A helical minibinder for a nucleotidyl transferase domain

The binder covered a surface made of a helix, the neighboring strands and several loops, where acidic side chains lay among aromatic and aliphatic ones. This surface belonged to a polymerase nucleotidyl transferase domain-containing protein from Geosporobacter ferrireducens. All structures and outcomes here were computed, so the verdicts reflect predicted interface quality and not measured affinity.

Target sequence: MRNFKREIENLKEGIARRFHPKAIVVFGSCAAGTATEKSDIDLCVIIETDNKRKLNGVMSEYIYAEDGLDFDQPVDLLIYTPEEWDKHVKTPGSFANLIEKKGEMIYG

Starting binder, 66 residues: NKKIKKLEKYIKRLILVIKKLRKRLAKQPPPPPDNIDDAIRNQITNLESILRRFKEELFKLLKENA

Predicted starting complex, target first:
Amino acid sequence: MRNFKREIENLKEGIARRFHPKAIVVFGSCAAGTATEKSDIDLCVIIETDNKRKLNGVMSEYIYAEDGLDFDQPVDLLIYTPEEWDKHVKTPGSFANLIEKKGEMIYG
Amino acid sequence: NKKIKKLEKYIKRLILVIKKLRKRLAKQPPPPPDNIDDAIRNQITNLESILRRFKEELFKLLKENA
């Protein structure tokens, strides 16, 4: 079992400093405590933007190309605006509801 | 060369993430209320762009060290 605590802390700190999101939630196997050496890190970033497509590109460049983020794991990045998150977070069966119930808020 | 090894690691990592994201799109039950398929497709596009750039950089470094 791996928990990737150091890697997740580095991602949290880097993303928070660079992008100033409202919240970051880790979900998937890392949040469930079932991560292995082959697991990816699943991140949900709640952040105000008028262009999620462009922000995904800029954030992906930061995560994968920035020398300061020391991790080897695949990172799965999901972006919600606060309005989208609020719209879906209490809806059974939505991804936002699953993340709220099973994820761990690490920033915000 | 440490720079070459770092790029090889990053390339392998990106290939794995892209493969996982494509697998998620292929395994489609009816989508949830906040359908994220377009976000996954956009992320794949962005990651493929980064991957091409890393492969080009690796190729240049290998030529320089030949």
């Amino acid at each position: 079992m791996r928990n990737f605590k150091r890697e997740i802390e580095n991602l949290k700190e880097g993303i928070a400093r660079r992008f100033h999101p409202k919240a970051i939630v880790v979900f998937g196997s890392c949040a469930a405590g079932t991560a292995t050496e082959k697991s990816d890190i699943d991140l949900c970033v709640i952040i105000e933007t008028d262009n999620k497509r462009k922000l995904n590109g800029v954030m992906s460049e930061y995560i994968y190309a920035e020398d300061g983020l020391d991790f080897d794991q695949p990172v799965d990045l999901l972006i919600y605006t606060p309005e989208e998150w609020d719209k879906h977070v209490k809806t059974p069966g939505s991804f936002a509801n699953l993340i709220e119930k099973k994820g761990e808020m690490i920033y915000g | 060369n440490k720079k070459i090894k770092k790029l090889e690691k990053y390339i392998k990592r990106l290939i794995l993430v892209i493969k996982k994201l494509r697998k998620r799109l292929a395994k489609q039950p009816p989508p949830p209320p906040d359908n994220i398929d377009d976000a996954i497709r956009n992320q794949i596009t962005n990651l493929e762009s980064i991957l091409r750039r890393f492969k080009e950089e690796l190729f240049k470094l290998l030529k320089e060290n030949a």

The binder's first helix ran past target Tyr64 and Pro74 toward Asp40, Asp42 and Asp76. Its connecting loop met target Tyr80 and Phe95, and its second helix lay along the target's helix from Arg53 to Ala65. Every change below was made in the binder, on the working design, meaning the best one so far.

The first mutant changed lysine 9 to proline and aspartate 34 to arginine. It was disfavored by the calculation, and no reliable pose emerged. Lys9 had paired with target Asp72, while Asp34 had hydrogen-bonded to target Tyr80 and the backbone of Phe95 and Ala96. Proline may have distorted the helix, or arginine may have been unable to replace a small hydrogen-bond acceptor.

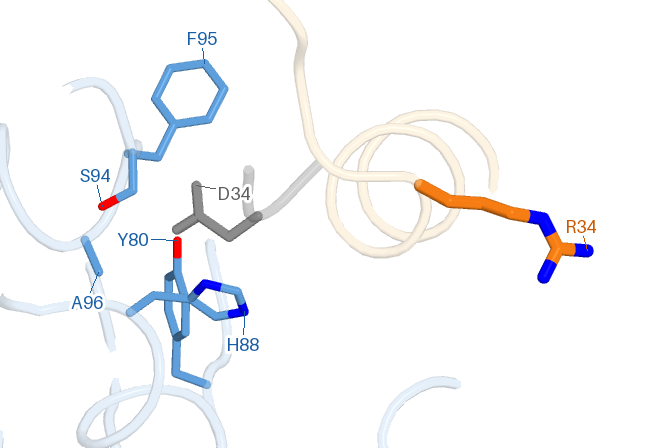
Aspartate 34 to arginine, overlaid on the earlier pose near target Tyr80 and Phe95, with the old side chain gray, the new one orange and target residues blue. Only one of the repeated predictions is pictured each time, with dashes for its possible hydrogen bonds; the text follows the consensus of the predictions, so the two can differ.

Changing arginine 53 to phenylalanine and phenylalanine 54 to leucine, in the second helix, left the calculation indifferent. The salt bridge to target Glu61 disappeared, and Leu54 only grazed target Ala65, against which Phe54 had rested. Neither original contact seemed essential.

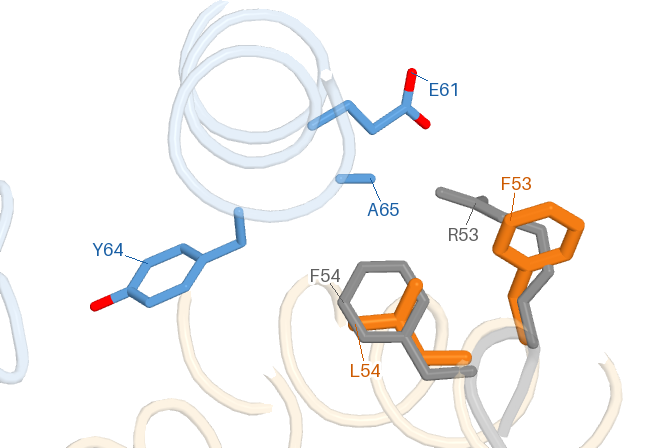
Arginine 53 to phenylalanine and phenylalanine 54 to leucine, beside target Glu61, Tyr64 and Ala65.

Asparagine 42 to tyrosine with glutamine 43 to arginine was neither favored nor disfavored. Tyr42 still lay against target Arg53 but lacked the asparagine's hydrogen bonds. Arg43 bonded to target Asn56, Ser60, Val75 and Asp76, whereas glutamine had hardly reached the surface. Gains and losses may have canceled.

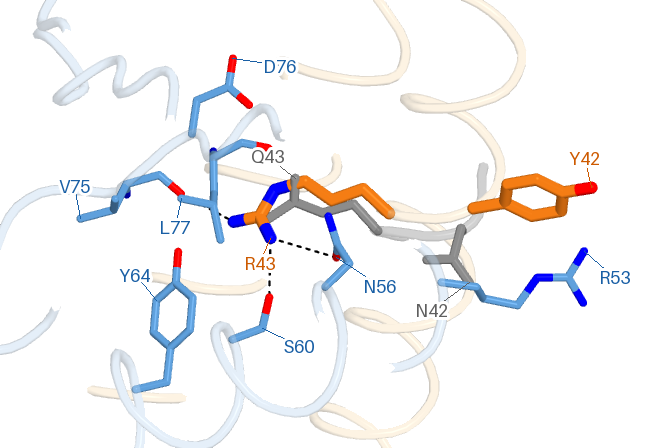
Asparagine 42 to tyrosine and glutamine 43 to arginine, near target Arg53, Asn56, Ser60 and Asp76.

Proline 32 to histidine with phenylalanine 54 to glutamate also made little difference. The loop residue shifted its contact from target Ser94 to Phe95, and Glu54 sat near the like charge of target Glu61. Binder Tyr10 gained packing on target Tyr64 as Leu14 lost it.

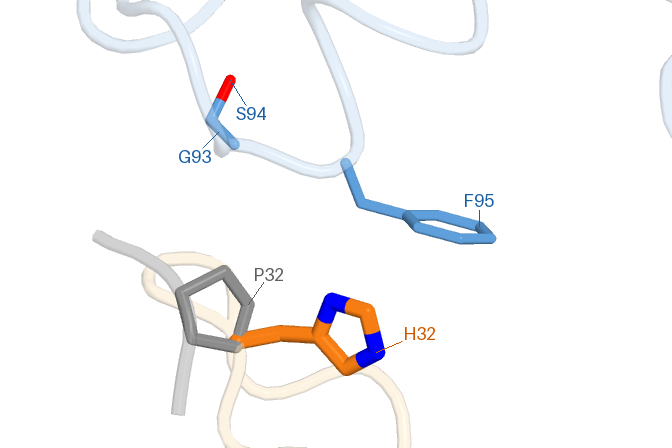
Proline 32 to histidine, beside target Ser94 and Phe95.

A mutant with lysine 20 to isoleucine and glutamine 43 to glutamate was favored by the calculation. Position 20 gave up salt bridges to target Asp40 and Asp42 but packed against Asp40 and Pro74, while Glu43 formed hydrogen bonds to target Asn56 and Ser60. Either the nonpolar contact or the new bonds could have helped, and both changes entered the working design.

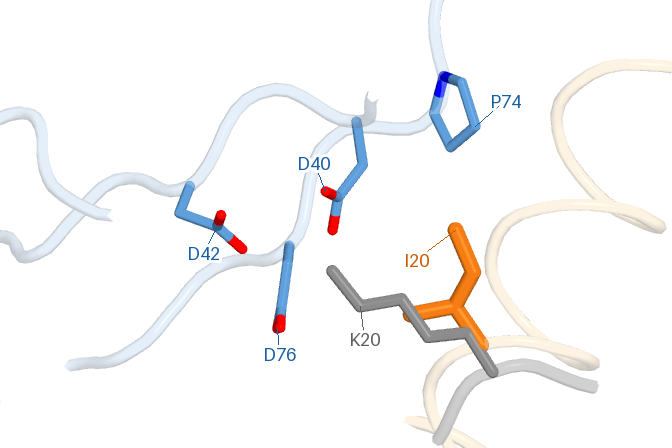
Lysine 20 to isoleucine, near target Asp40, Asp42 and Pro74.

Lysine 9 to histidine with arginine 24 to lysine scored about level with the new working design. His9 replaced a salt bridge to target Asp72 with a hydrogen bond. Lys24 preserved the arginine's pairing with target Asp40, Asp42 and Asp76, suggesting that either positive side chain suited this acidic cluster.

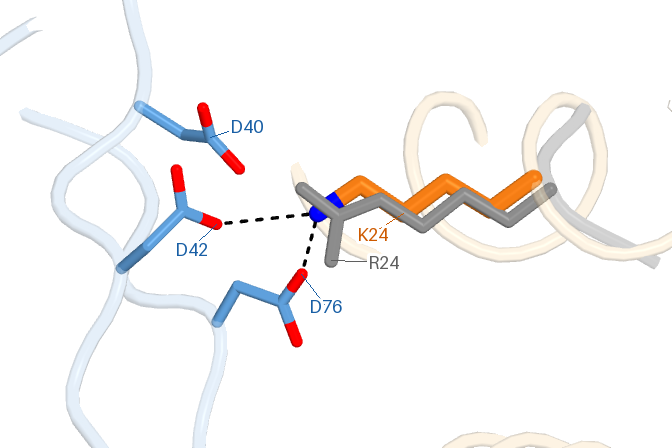
Arginine 24 to lysine, facing target Asp40, Asp42 and Asp76.

The calculation strongly disfavored the next mutant, aspartate 34 to isoleucine with arginine 53 to proline, and could not place it with confidence. Isoleucine could not make the aspartate's hydrogen bonds, and proline risked breaking the second helix. Those defects were likelier causes than the missing bridge to target Glu61, whose loss had been tolerated before.

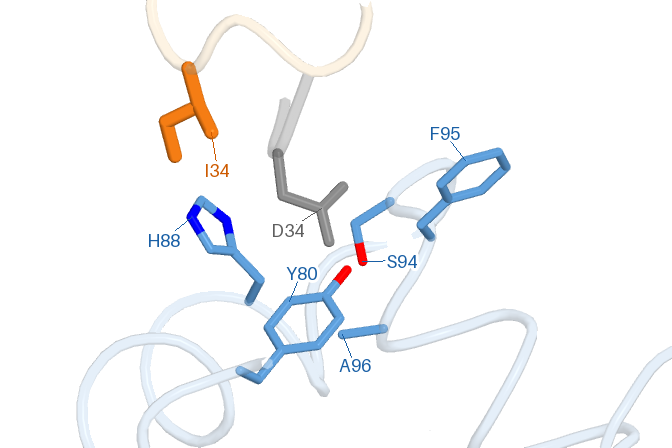
Aspartate 34 to isoleucine, overlaid on the earlier pose near target Tyr80, His88 and Phe95.

Leucine 21 to isoleucine with isoleucine 36 to arginine was heavily disfavored, again without a dependable pose. Leu21 had only brushed target Asp76, but Ile36 had nestled against target Leu78 and Phe95. A charge in that nonpolar patch was a plausible cause, although branching at position 21 could also have disturbed the binder's fold.

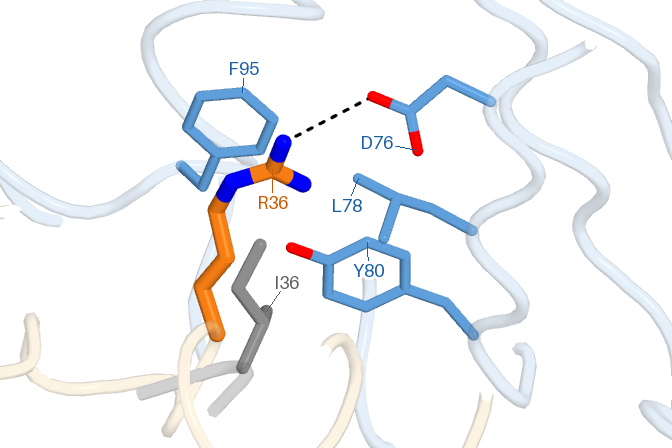
Isoleucine 36 to arginine, near target Leu78, Tyr80 and Phe95.

Valine 17 to leucine with arginine 53 to lysine was disfavored. Leu17 kept the valine's contact with target Tyr64 but lost Pro74, and Lys53 did not maintain the bridge to target Glu61. Binder Ile36, Asn42 and Glu43 also lost contacts, suggesting a broader shift that could not be assigned to either change.

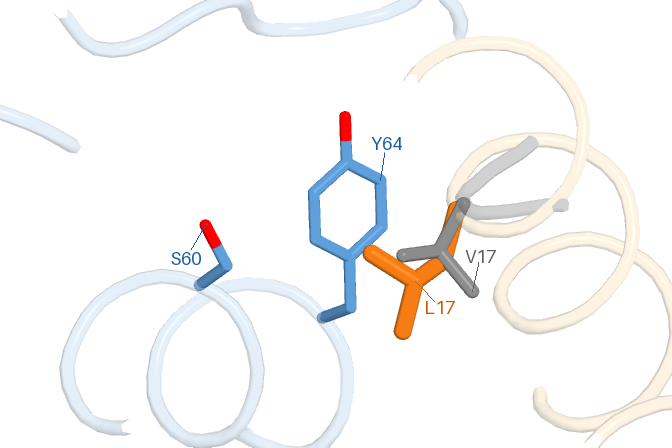
Valine 17 to leucine near target Ser60 and Tyr64, with the old binder overlaid on the new pose.

Arginine 24 to lysine, now paired with asparagine 42 to tyrosine, left the outcome essentially unchanged. Lys24 again engaged the target's aspartate cluster, and Tyr42 leaned on target Arg53 without the former hydrogen bond, which thus appeared dispensable.

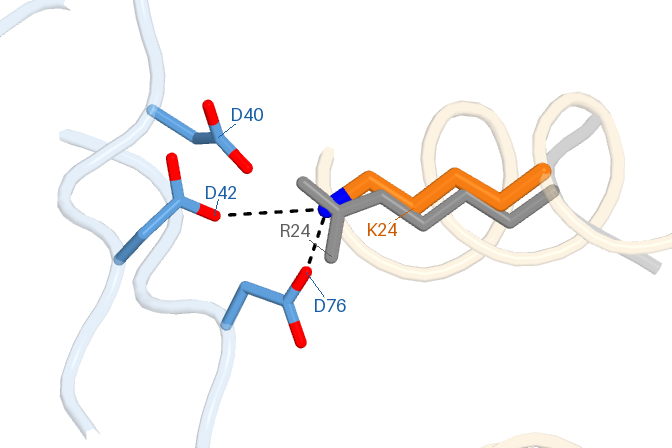
Arginine 24 to lysine, beside target Asp40, Asp42 and Asp76.

When arginine 13 to leucine accompanied arginine 24 to lysine, the calculation favored the mutant. Arg13 had touched target Tyr64 and hydrogen-bonded to the backbone of Phe71. Leu13 instead packed along the target loop from Phe71 to Pro74, while binder Lys9 took over the backbone bond and Tyr10 met target Tyr64. Lys24 retained bridges to target Asp42 and Asp76. Since it had appeared in neutral mutants, the leucine's nonpolar fit was the likelier source of the gain. Both changes were kept.

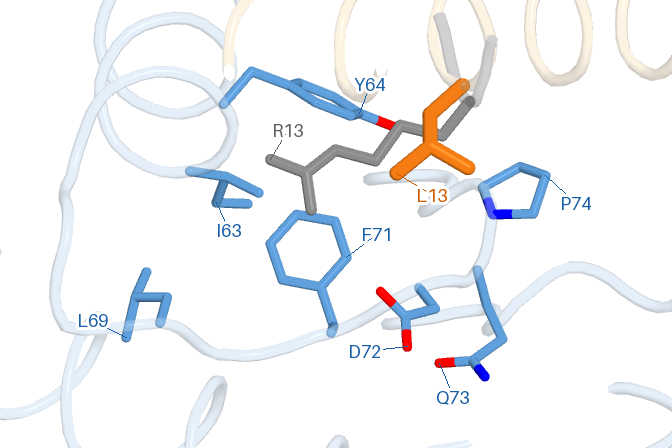
Arginine 13 to leucine, against target Tyr64 and the loop from Phe71 to Pro74.

Lysine 24 to leucine with isoleucine 50 to leucine was sharply disfavored and yielded no trustworthy pose. Leu24 offered no charge to target Asp42 and Asp76, a likely penalty. However, Ile50 had fitted against target Ser60 and Glu61, and its altered shape may also have mattered.

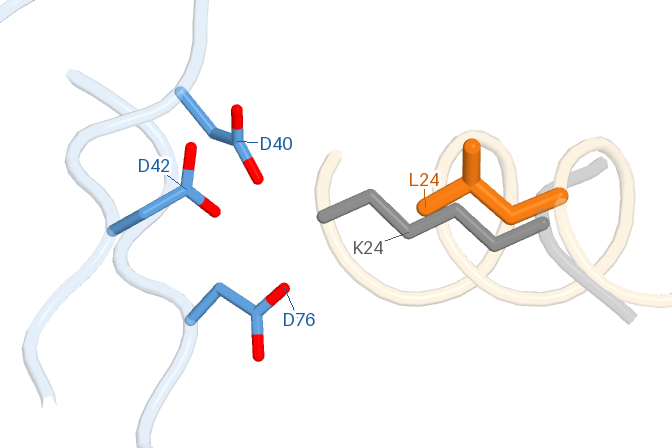
Lysine 24 to leucine, overlaid on the earlier pose by target Asp40, Asp42 and Asp76.

Leucine 16 to arginine with valine 17 to leucine was favored by the calculation and became the working design. Arg16 touched target Pro74, as the leucine had. Leu17 added target Val75 to the valine's contacts with Pro74 and Asp76, perhaps filling the space better. Because Leu17 had also appeared in a disfavored mutant, any benefit seemed to depend on the accompanying residues.

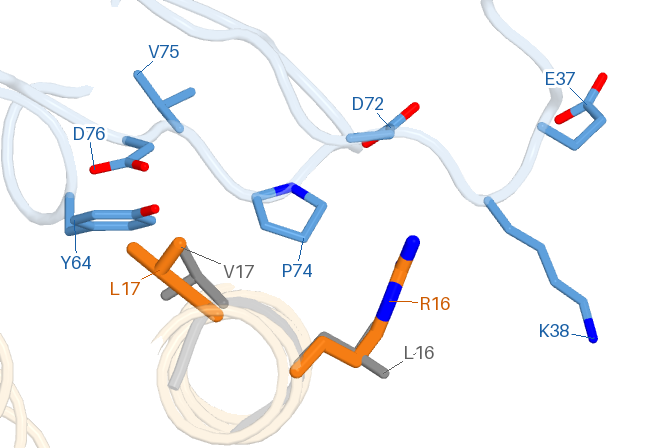
Leucine 16 to arginine and valine 17 to leucine, near target Pro74, Val75 and Asp76.

Changing leucine 13 to glutamate and leucine 17 to phenylalanine was strongly disfavored, leaving the pose uncertain. Together the leucines had covered the target from Phe71 to Asp76. Glutamate would have brought negative charge near target Asp72, and the phenyl ring may have been too bulky.

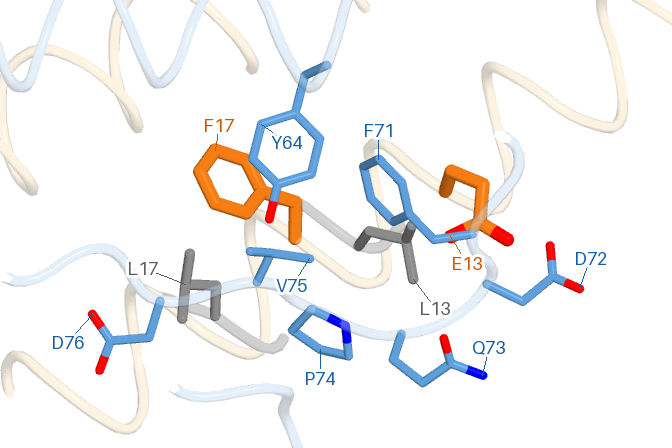
Leucine 13 to glutamate and leucine 17 to phenylalanine, overlaid on the earlier pose near target Tyr64, Asp72 and Pro74.

The calculation disfavored lysine 6 to arginine combined with glutamate 43 to arginine. Arg6 kept the salt bridge to target Asp67 but lost the hydrogen bond to the backbone of Ala65. Arg43 turned a like-charge approach to target Asp76 into a salt bridge, yet gave up the glutamate's bond to the backbone of Leu77. The backbone bonds may have been worth more than the improved charge pairing.

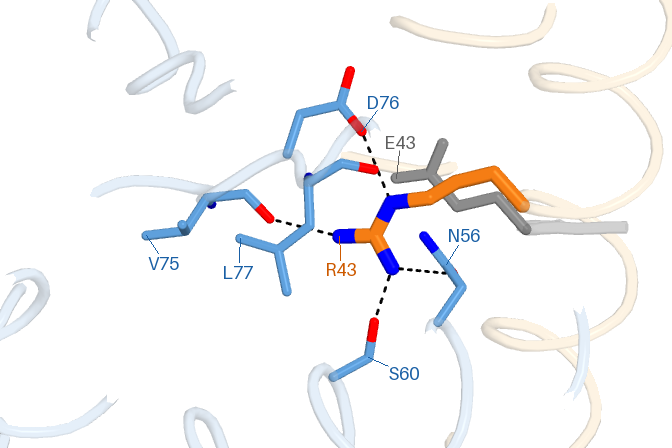
Glutamate 43 to arginine, near target Asp76 and Leu77.

Leucine 14 to lysine with asparagine 42 to phenylalanine was disfavored by a wide margin, and no convincing pose was found. Leu14 had lain against target Tyr64, and Asn42 against target Arg53. As position 42 had already accepted an aromatic ring, suspicion fell mainly on the charge introduced beside Tyr64.

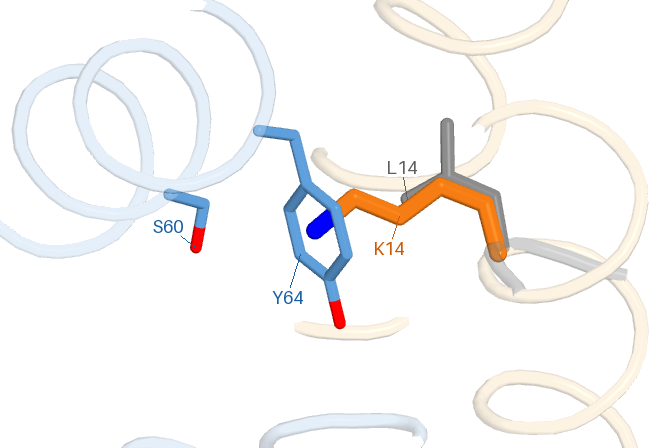
Leucine 14 to lysine, overlaid on the earlier pose near target Ser60 and Tyr64.

Leucine 13 to phenylalanine with phenylalanine 54 to tyrosine was strongly disfavored by the calculation. Phe13 still reached target Tyr64, Phe71 and Asp72 but lost Gln73 and Pro74, and Tyr54 barely met the Tyr64 ring that Phe54 had packed against. Position 54 had tolerated other replacements, so poor fit at position 13 seemed the likelier explanation.

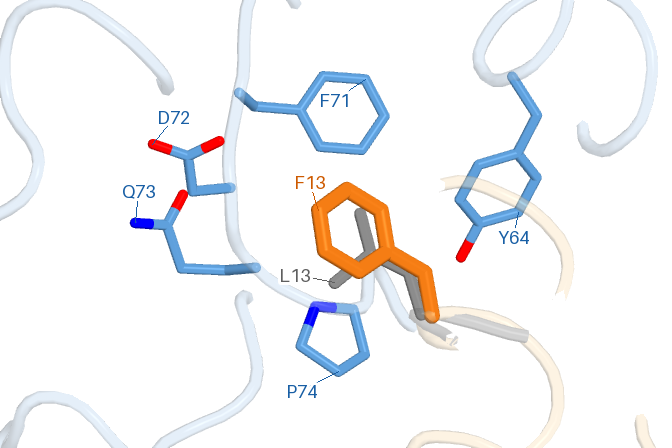
Leucine 13 to phenylalanine, beside target Tyr64, Phe71 and Pro74.

The best design therefore carried Leu13, Arg16, Leu17, Ile20, Lys24 and Glu43. The calculation favored it greatly over the starting binder and modeled its interface with confidence.

Final binder: NKKIKKLEKYIKLLIRLIKILRKKLAKQPPPPPDNIDDAIRNEITNLESILRRFKEELFKLLKENA

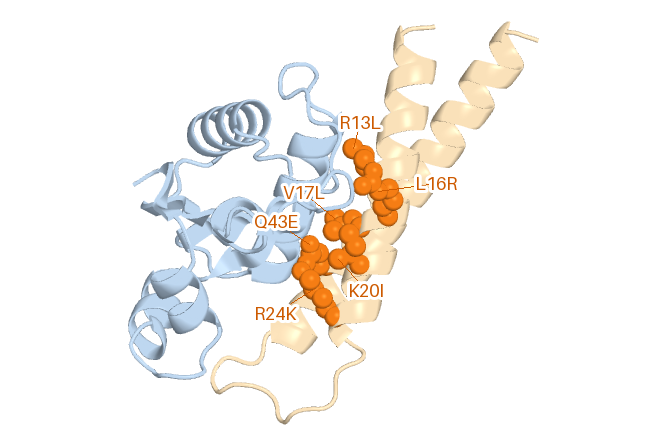
The final complex, with the target pale blue, the binder pale orange and the changed side chains as orange spheres.

Taken together, and with the caution that changes were tested in pairs, the predictions favored a nonpolar face on the binder's first helix. Leucines at 13, 14 and 17 and isoleucine at 20, alongside Tyr10, covered the target around Tyr64, Phe71 and Pro74. Positive residues bordered this face, with lysines at 6 and 9 meeting target Asp67 and Asp72, and lysine or arginine at 24 facing the aspartate cluster. Elsewhere, the predictions favored keeping binder Asp34 for its hydrogen bonds, Ile36 against target Phe95, Glu43 by the backbone of target Leu77, and Ile50 against target Ser60 and Glu61. Binder positions 32, 42 and 54 appeared more permissive. The features to avoid, as predicted, were charge at 14 or 36, negative charge at 13, aromatic bulk at 13 or 17, loss of charge at 24, replacement of Asp34, and proline within either helix.